Designing an antibody against a cupin domain protein

How does a binder grip a surface where acidic side chains lie among hydrophobic ones? Burying a carboxylate is costly unless it finds a partner, while nonpolar groups need a close fit. This site, on a cupin domain-containing protein from Actinomycetes, poses both problems.

Target sequence: MSMDVRIVNAADARDIPVDEAMTVFEYFSESDSRQVSLVTAELDGLHSNRVNHRSAKLYFVISGKLRVNADGVEREAGPLSGVLVPPGSWVELVGESAKILIICGPAFNLADESFAE

Starting antibody Fv: VH: QVQLVESGGGVVQPGRSLRLSCAASGFTLSDYIMHWVRQAPGKGLEWVAIIFRNGNRTYYADSVKGRFTISRDNSKNTLHLQMNSLRAEDTAIYYCARQRKNENGNGDKTAFDVWGQGTTVTVSS VL: QSVLTQPPSVSEAPRQRVTISCSGSSSNIEGNDNNWYQQFPGKAPKLLIYYDNKRSSGVSDRFSGSKSGTSASLAISGLQSEDEAYYYCAAKEGIAIIQVFGGGTKLTVL

Computed backbone of the complex, before any changes:
Amino acid sequence: MSMDVRIVNAADARDIPVDEAMTVFEYFSESDSRQVSLVTAELDGLHSNRVNHRSAKLYFVISGKLRVNADGVEREAGPLSGVLVPPGSWVELVGESAKILIICGPAFNLADESFAE
Amino acid sequence: QVQLVESGGGVVQPGRSLRLSCAASGFTLSDYIMHWVRQAPGKGLEWVAIIFRNGNRTYYADSVKGRFTISRDNSKNTLHLQMNSLRAEDTAIYYCARQRKNENGNGDKTAFDVWGQGTTVTVSS
Amino acid sequence: QSVLTQPPSVSEAPRQRVTISCSGSSSNIEGNDNNWYQQFPGKAPKLLIYYDNKRSSGVSDRFSGSKSGTSASLAISGLQSEDEAYYYCAAKEGIAIIQVFGGGTKLTVL
Repeated sequence: MSMDVRIVNAADARDIPVDEAMTVFEYFSESDSRQVSLVTAELDGLHSNRVNHRSAKLYFVISGKLRVNADGVEREAGPLSGVLVPPGSWVELVGESAKILIICGPAFNLADESFAE
Repeated sequence: QVQLVESGGGVVQPGRSLRLSCAASGFTLSDYIMHWVRQAPGKGLEWVAIIFRNGNRTYYADSVKGRFTISRDNSKNTLHLQMNSLRAEDTAIYYCARQRKNENGNGDKTAFDVWGQGTTVTVSS
Repeated sequence: QSVLTQPPSVSEAPRQRVTISCSGSSSNIEGNDNNWYQQFPGKAPKLLIYYDNKRSSGVSDRFSGSKSGTSASLAISGLQSEDEAYYYCAAKEGIAIIQVFGGGTKLTVL
């Protein structure tokens, strides 16, 4: 049985309004692969503090500016910067007209997420 | 006292347009994320559209995407739903609904804490 | 067809306790907050329970919400005739800030 190569173009990525600051464009989800998931996001404002207990999250800044607060350590990432957040680390994001790539390994599953109160 | 009042419903033929209005009183509409929700006769609730506080972000149910437009007029403290190319399946009571503000700015949670009384749209020939 | 499944109706005698079930999935009930709305005939829905188990302002402590896994429940104790209404389960689907609704449950107080 051969493995299928799949391509999703930007026009076909499903847009998802996540919160006031973030819109996600879904390319590949857990239903496509258990090993990785891939989305892009537009972020302008605060994306609240959260943790994934199973997956690492890789953020890659395509354009704009991303402020990352991970486990109380704040960093700023500009275009063409990568940010790796391991499982179990809390992360809060603030975007300034940011466009970012988000990869989770293993694939993102909402049930693995906890949110700040 | 916080209130939402819808208007603009009526009986129209398929393919025609209607514009619904929702007047807010007792609070500033532009401080809240707002929604339209509809209820077909004898049926349950169906979410229709959202408009975020920053006005330019909107999102629609697949069943109405491309035909309906949510908007707001902050000077009049009103929310609107422009409904074009109406179909029989759009027949429903239309409610405007206010999304509850979350403590400490947590935008991941949603609940509708204020609803209007609804306005009825009937699409039939 | 609703993503969230509720019984179409439940009934119980006055002063008794009733529960209304809502069956969902890992992408809605389990992964997200669950809300309940009350709707009397001819009236707008009213937020009853939000974020799984919090009572909206003015709601009697006879109403309580809970969830376990992919299922949520609304419990009403000390049933009164004025509790006769439709009750709608709601939750986010996936990561979207959009609620989906169950089909509603008509409560009849016998």

All structures and outcomes here are computed, not measured. Binder residues are marked HC (heavy chain) or LC (light chain) and numbered sequentially along each chain; unmarked residues belong to the target.

1. The first round tries HC Arg53Asp + HC Gly107Leu. The arginine, in CDR-H2, packs against Glu20 and forms a salt bridge and backbone hydrogen bond with it; the CDR-H3 glycine grazes Asp19. Should the pair be adopted, the target is predicted to be held more weakly. The leucine reaches Glu20, but the aspartate puts like charges together, a likely though not isolated cause.

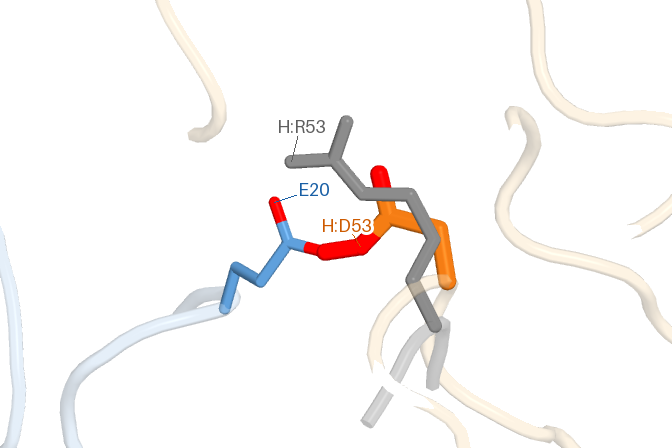
HC Arg53Asp beside Glu20, with the old side chain gray, the new one orange and the target blue. These views use one predicted model apiece and draw its polar contacts as dashes; a bond that most other predictions lack is treated as absent in the text.

2. HC Arg53Trp + HC Arg57Asn replaces the same Glu20 partner and a second CDR-H2 arginine, which hydrogen-bonds to Thr23 and the backbone of Asp19, Glu20 and Met22. The predicted summary is a large setback. No reliable bound structure emerges. Losing two cations beside an acidic loop is a plausible cause, though their shares cannot be separated.

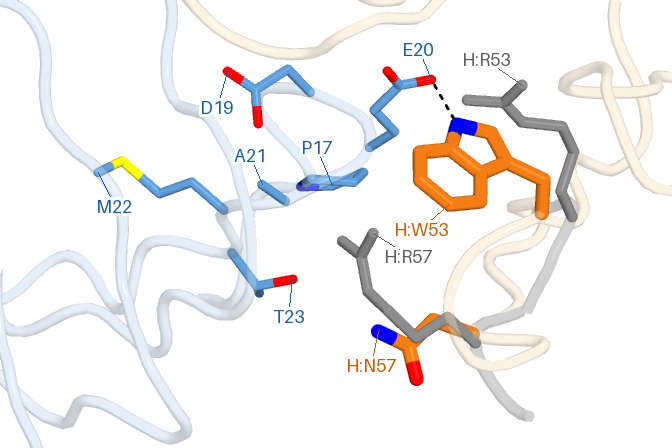
HC Arg53Trp + HC Arg57Asn with the target stretch from Pro17 to Thr23.

3. HC Asp108Asn alters a CDR-H3 residue that rests on Phe115 and pairs with Arg50, but lies near the like-charged Asp19. Benchmarked against the best design so far, still the starting one, the variant ranks about equally for predicted binding. Asparagine keeps only the Phe115 contact, so lost attraction and relieved repulsion may cancel.

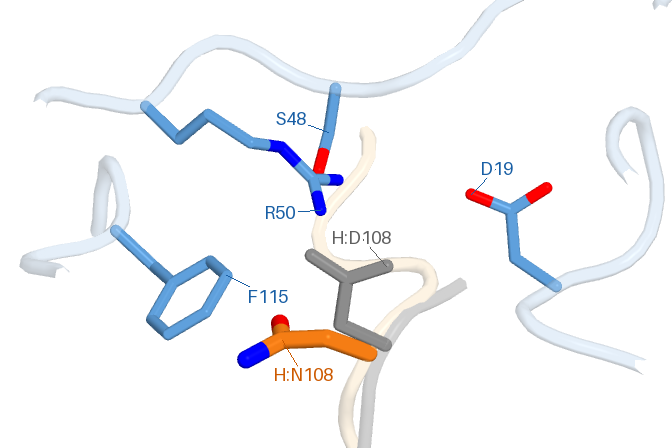
HC Asp108Asn with Asp19, Ser48, Arg50 and Phe115.

4. HC Asp108Lys replaces that same aspartate near Asp19, Arg50 and Phe115. Adding it should make predicted binding tighter, and it is carried forward. Lysine keeps the Phe115 contact and hydrogen-bonds to the Glu113 backbone. Nearby, HC Gly105 gains a hydrogen bond to Ser48 and HC Asn106 meets Phe115, while LC Ile97 leaves Val18. Since asparagine brings no gain, lysine's reach or positive charge probably matters.

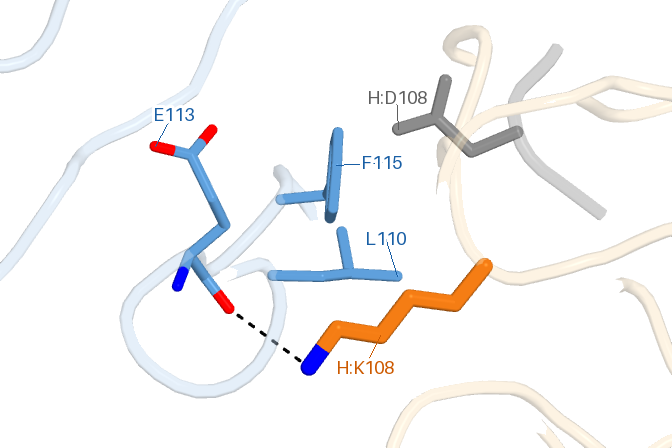
HC Asp108Lys with Leu110, Glu113 and Phe115, the old binder overlaid on the new pose.

5. HC Gly55Lys + LC Asp33Ala changes residues in CDR-H2 and CDR-L1, neither in steady contact with the target. Computed binding strength seems higher than for the best design so far, and both are kept. The lysine forms a salt bridge with Asp44, while the alanine makes no lasting contact. HC Lys108 now packs on Glu113, and HC Arg57 loses its Met22 bond. The bridge may explain the gain, but so may removing a negative charge.

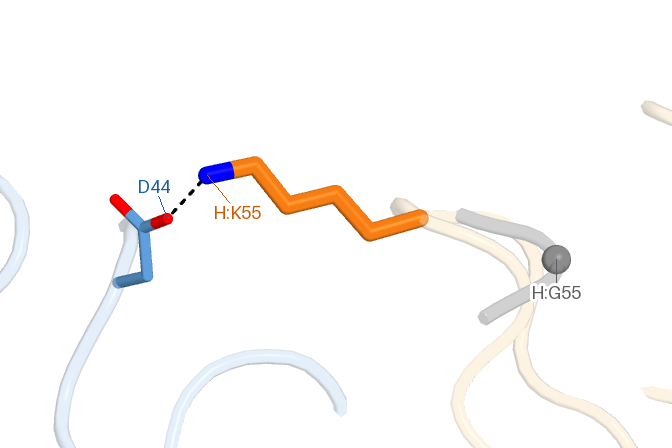
HC Gly55Lys with Asp44, the old binder overlaid on the new pose.

6. HC Arg57Ser + HC Asn106Ser shortens the arginine bonded to Asp19, Glu20 and Thr23 and the asparagine lying on Phe115. Should these be adopted, the target is expected to be held far more weakly. HC Ser57 loses touch with the target, HC Ser106 only brushes Ser48, and HC Lys108 loses contacts with Leu110 and Glu113. Both rounds that remove HC Arg57 fare badly, suggesting its hydrogen bonds matter, although neither changes it alone.

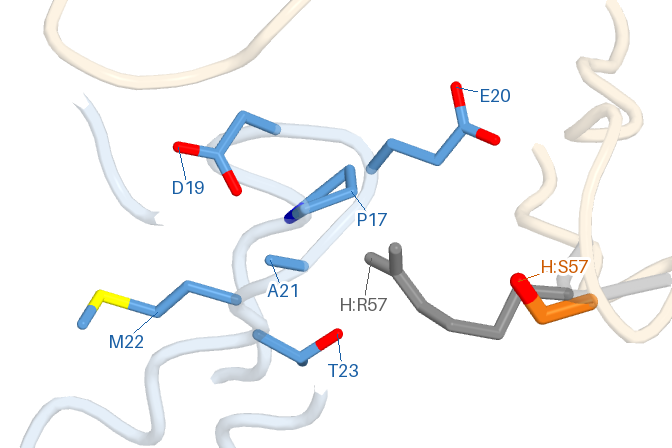
HC Arg57Ser with Pro17, Asp19, Glu20, Ala21, Met22 and Thr23.

7. HC Asn54Lys changes a CDR-H2 residue whose backbone hydrogen-bonds to Glu20. In summary, the prediction is a neutral change, and it is not kept. The bond survives, as a main-chain interaction can, but the lysine finds no salt bridge. One does appear between framework HC Lys65 and Asp15, without evident benefit.

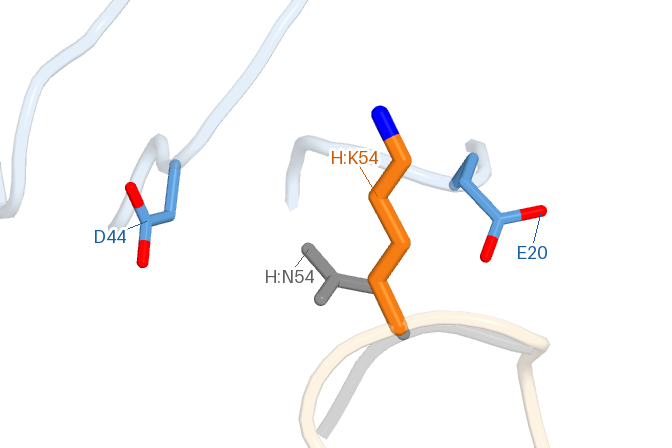
HC Asn54Lys with Glu20 and Asp44.

8. LC Ser56Pro falls in CDR-L2, where the serine has no regular target contact. Against the best design so far, it ranks about equally for modelled binding and is set aside. Proline also stays clear of the target, which probably explains the indifference.

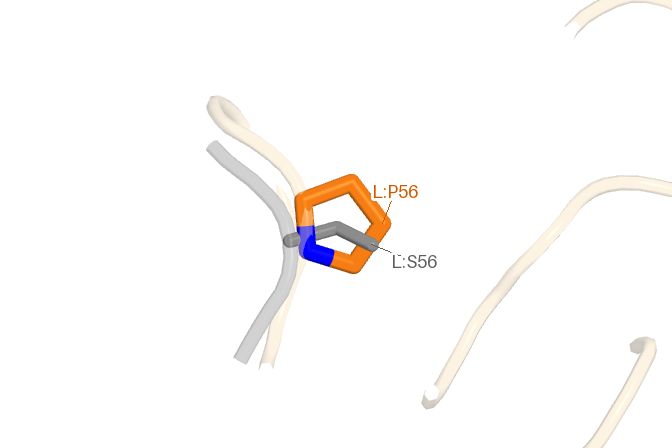
LC Ser56Pro, with no target residue near enough to draw.

9. HC Tyr59Phe removes the hydroxyl from a CDR-H2 residue that hydrogen-bonds to the Asp15 backbone and packs against Asp15 and Pro17. The substitution should leave predicted binding much the same, so tyrosine stays. The ring still packs, and the lost hydrogen bond appears dispensable.

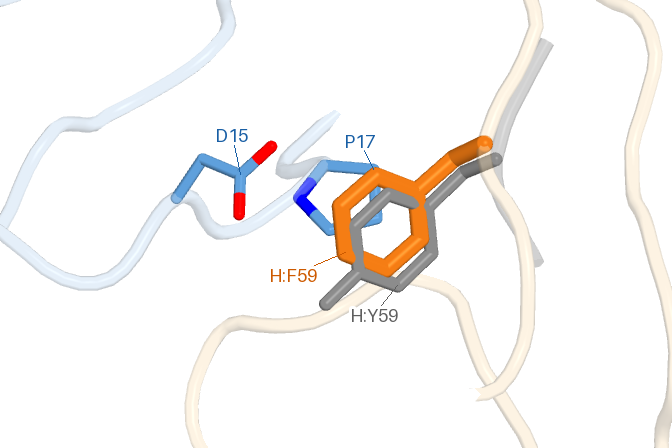
HC Tyr59Phe with Asp15 and Pro17.

10. HC Asn102Val changes a CDR-H3 residue with no persistent target contact. Predicted binding strength seems level with the best design so far, which stands. Valine makes no steady contact either, and small gains elsewhere, at Met22 and Ala116, apparently count for little.

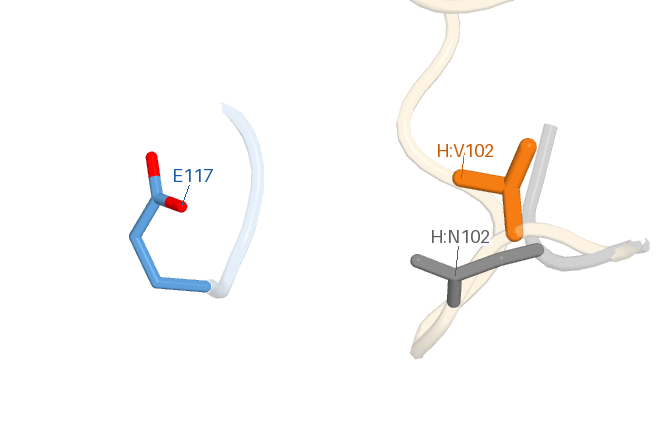
HC Asn102Val with Glu117.

11. HC Gly105Ser adds a side chain where the CDR-H3 backbone hydrogen-bonds to Ser48. Should it be adopted, the target is expected to be held about as tightly, so glycine remains. The bond persists, and serine seems to fit without adding a contact of its own.

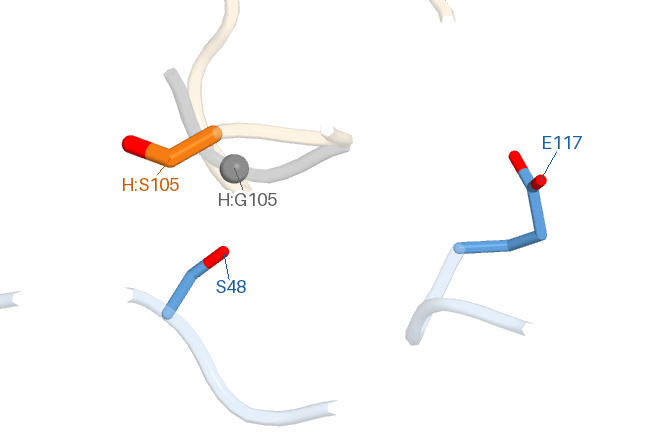
HC Gly105Ser with Ser48 and Glu117.

12. HC Phe52Ser + HC Tyr59Asn removes two CDR-H2 rings. The phenylalanine lies against Pro17, Asp19 and Glu20, and the tyrosine against Asp15 and Pro17. The computed summary is a large setback. The complex can no longer be modelled with confidence, perhaps because small polar residues cannot replace so much packing around Pro17.

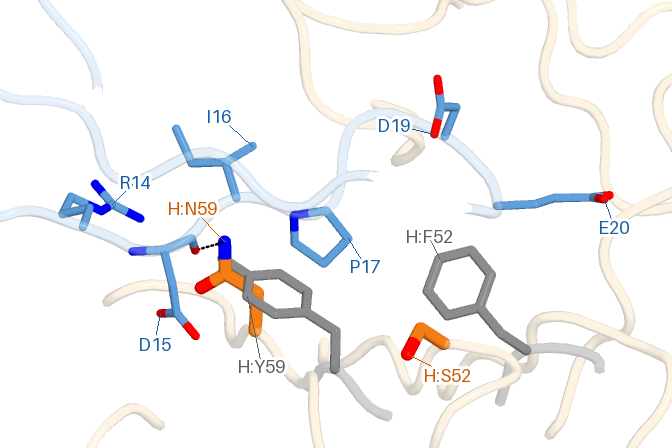
HC Phe52Ser + HC Tyr59Asn with Arg14, Asp15, Ile16, Pro17, Asp19 and Glu20.

13. LC Ala96Val enlarges a CDR-L3 residue that lightly touches Ile16 and Pro17. Benchmarked against the best design so far, it ranks lower for predicted binding and is dropped. Valine packs against both residues, so the contacts do not explain the loss; its branched side chain may strain the loop.

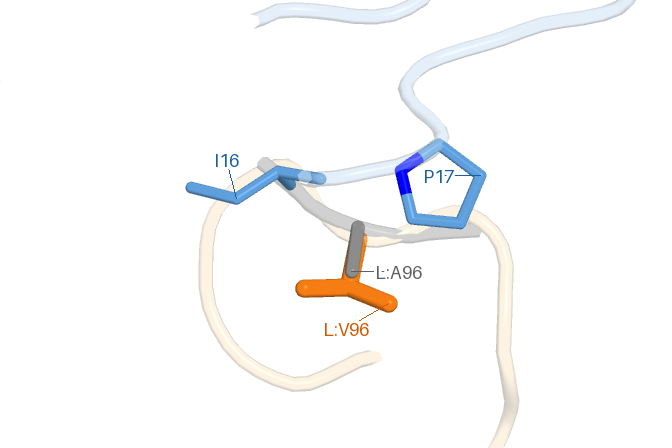
LC Ala96Val with Ile16 and Pro17.

14. HC Tyr59Asn + HC Asn104Leu revisits the tyrosine on Asp15 and Pro17, together with a CDR-H3 asparagine that skims Ser48. Adding the pair should make little difference to predicted binding, and neither is kept. HC Asn59 hydrogen-bonds to Asp15 and still touches Pro17, while the leucine packs on Glu117. Unless the leucine masks a loss, this points to HC Phe52 as the more important ring in round 12.

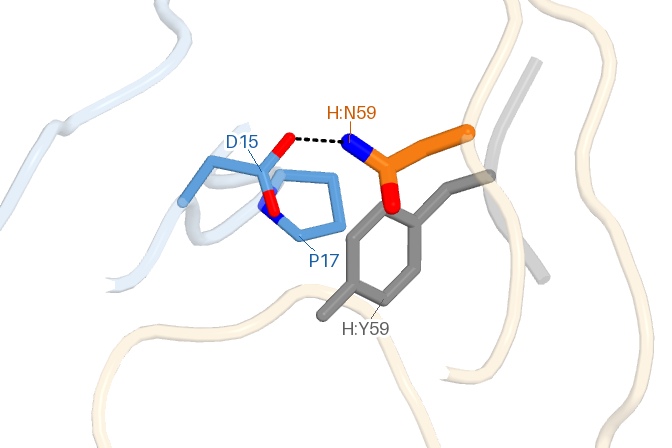
HC Tyr59Asn with Asp15 and Pro17.

15. LC Gly31Asn changes a CDR-L1 glycine at the fringe of Leu110. Predicted binding strength seems higher than for the best design so far, and the substitution is kept. Asparagine packs against the helical residues Leu110 and Ala111, probably filling space that glycine leaves empty. The bridge from HC Lys65 to Asp15 also appears, but it turns up in several neutral rounds and is a less likely cause.

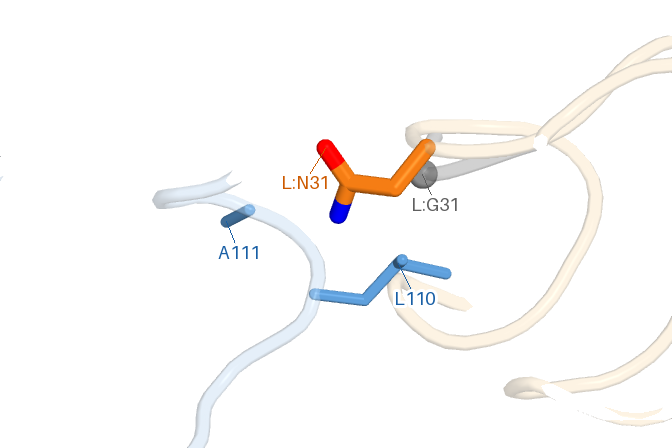
LC Gly31Asn with Leu110 and Ala111.

The best design overall carries HC Gly55Lys + HC Asp108Lys + LC Gly31Asn + LC Asp33Ala. It is predicted to bind far better than the start, with a confidently modelled interface.

Final sequence: VH: QVQLVESGGGVVQPGRSLRLSCAASGFTLSDYIMHWVRQAPGKGLEWVAIIFRNKNRTYYADSVKGRFTISRDNSKNTLHLQMNSLRAEDTAIYYCARQRKNENGNGKKTAFDVWGQGTTVTVSS VL: QSVLTQPPSVSEAPRQRVTISCSGSSSNIENNANNWYQQFPGKAPKLLIYYDNKRSSGVSDRFSGSKSGTSASLAISGLQSEDEAYYYCAAKEGIAIIQVFGGGTKLTVL

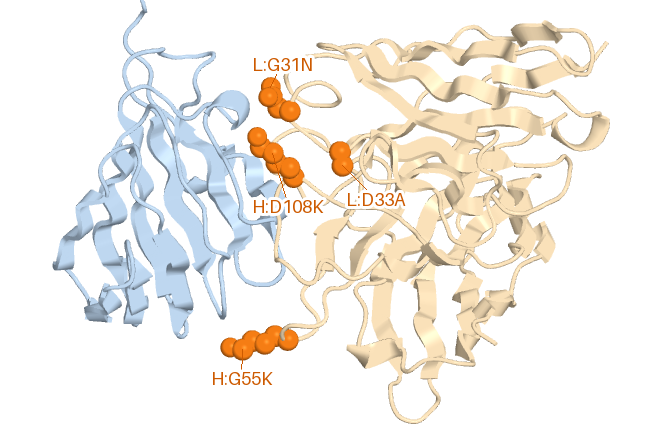
The final complex, with the target pale blue, the binder pale orange and the substituted side chains as orange spheres.

What does this target want? The predictions favor long, positively charged side chains in particular places: HC Arg53 at Glu20, HC Arg57 along the loop from Asp19 to Thr23, HC Lys108 against Leu110, Glu113 and Phe115, and probably HC Lys55 at Asp44. Extra charge without a partner, as at HC 54, brings no gain.

They also favor close packing, from the HC Phe52 ring over Pro17 and from LC Asn31 against Leu110 and Ala111. LC Ile95, Ile97 and Ile98 cover the hydrophobic patch around Ile16, Pro17 and Val18 in the models, though none is varied. HC 59 tolerates phenylalanine and apparently asparagine. The predictions argue against placing an acid beside Glu20, shortening the CDR-H2 arginines, removing both CDR-H2 rings, or enlarging LC Ala96 to valine.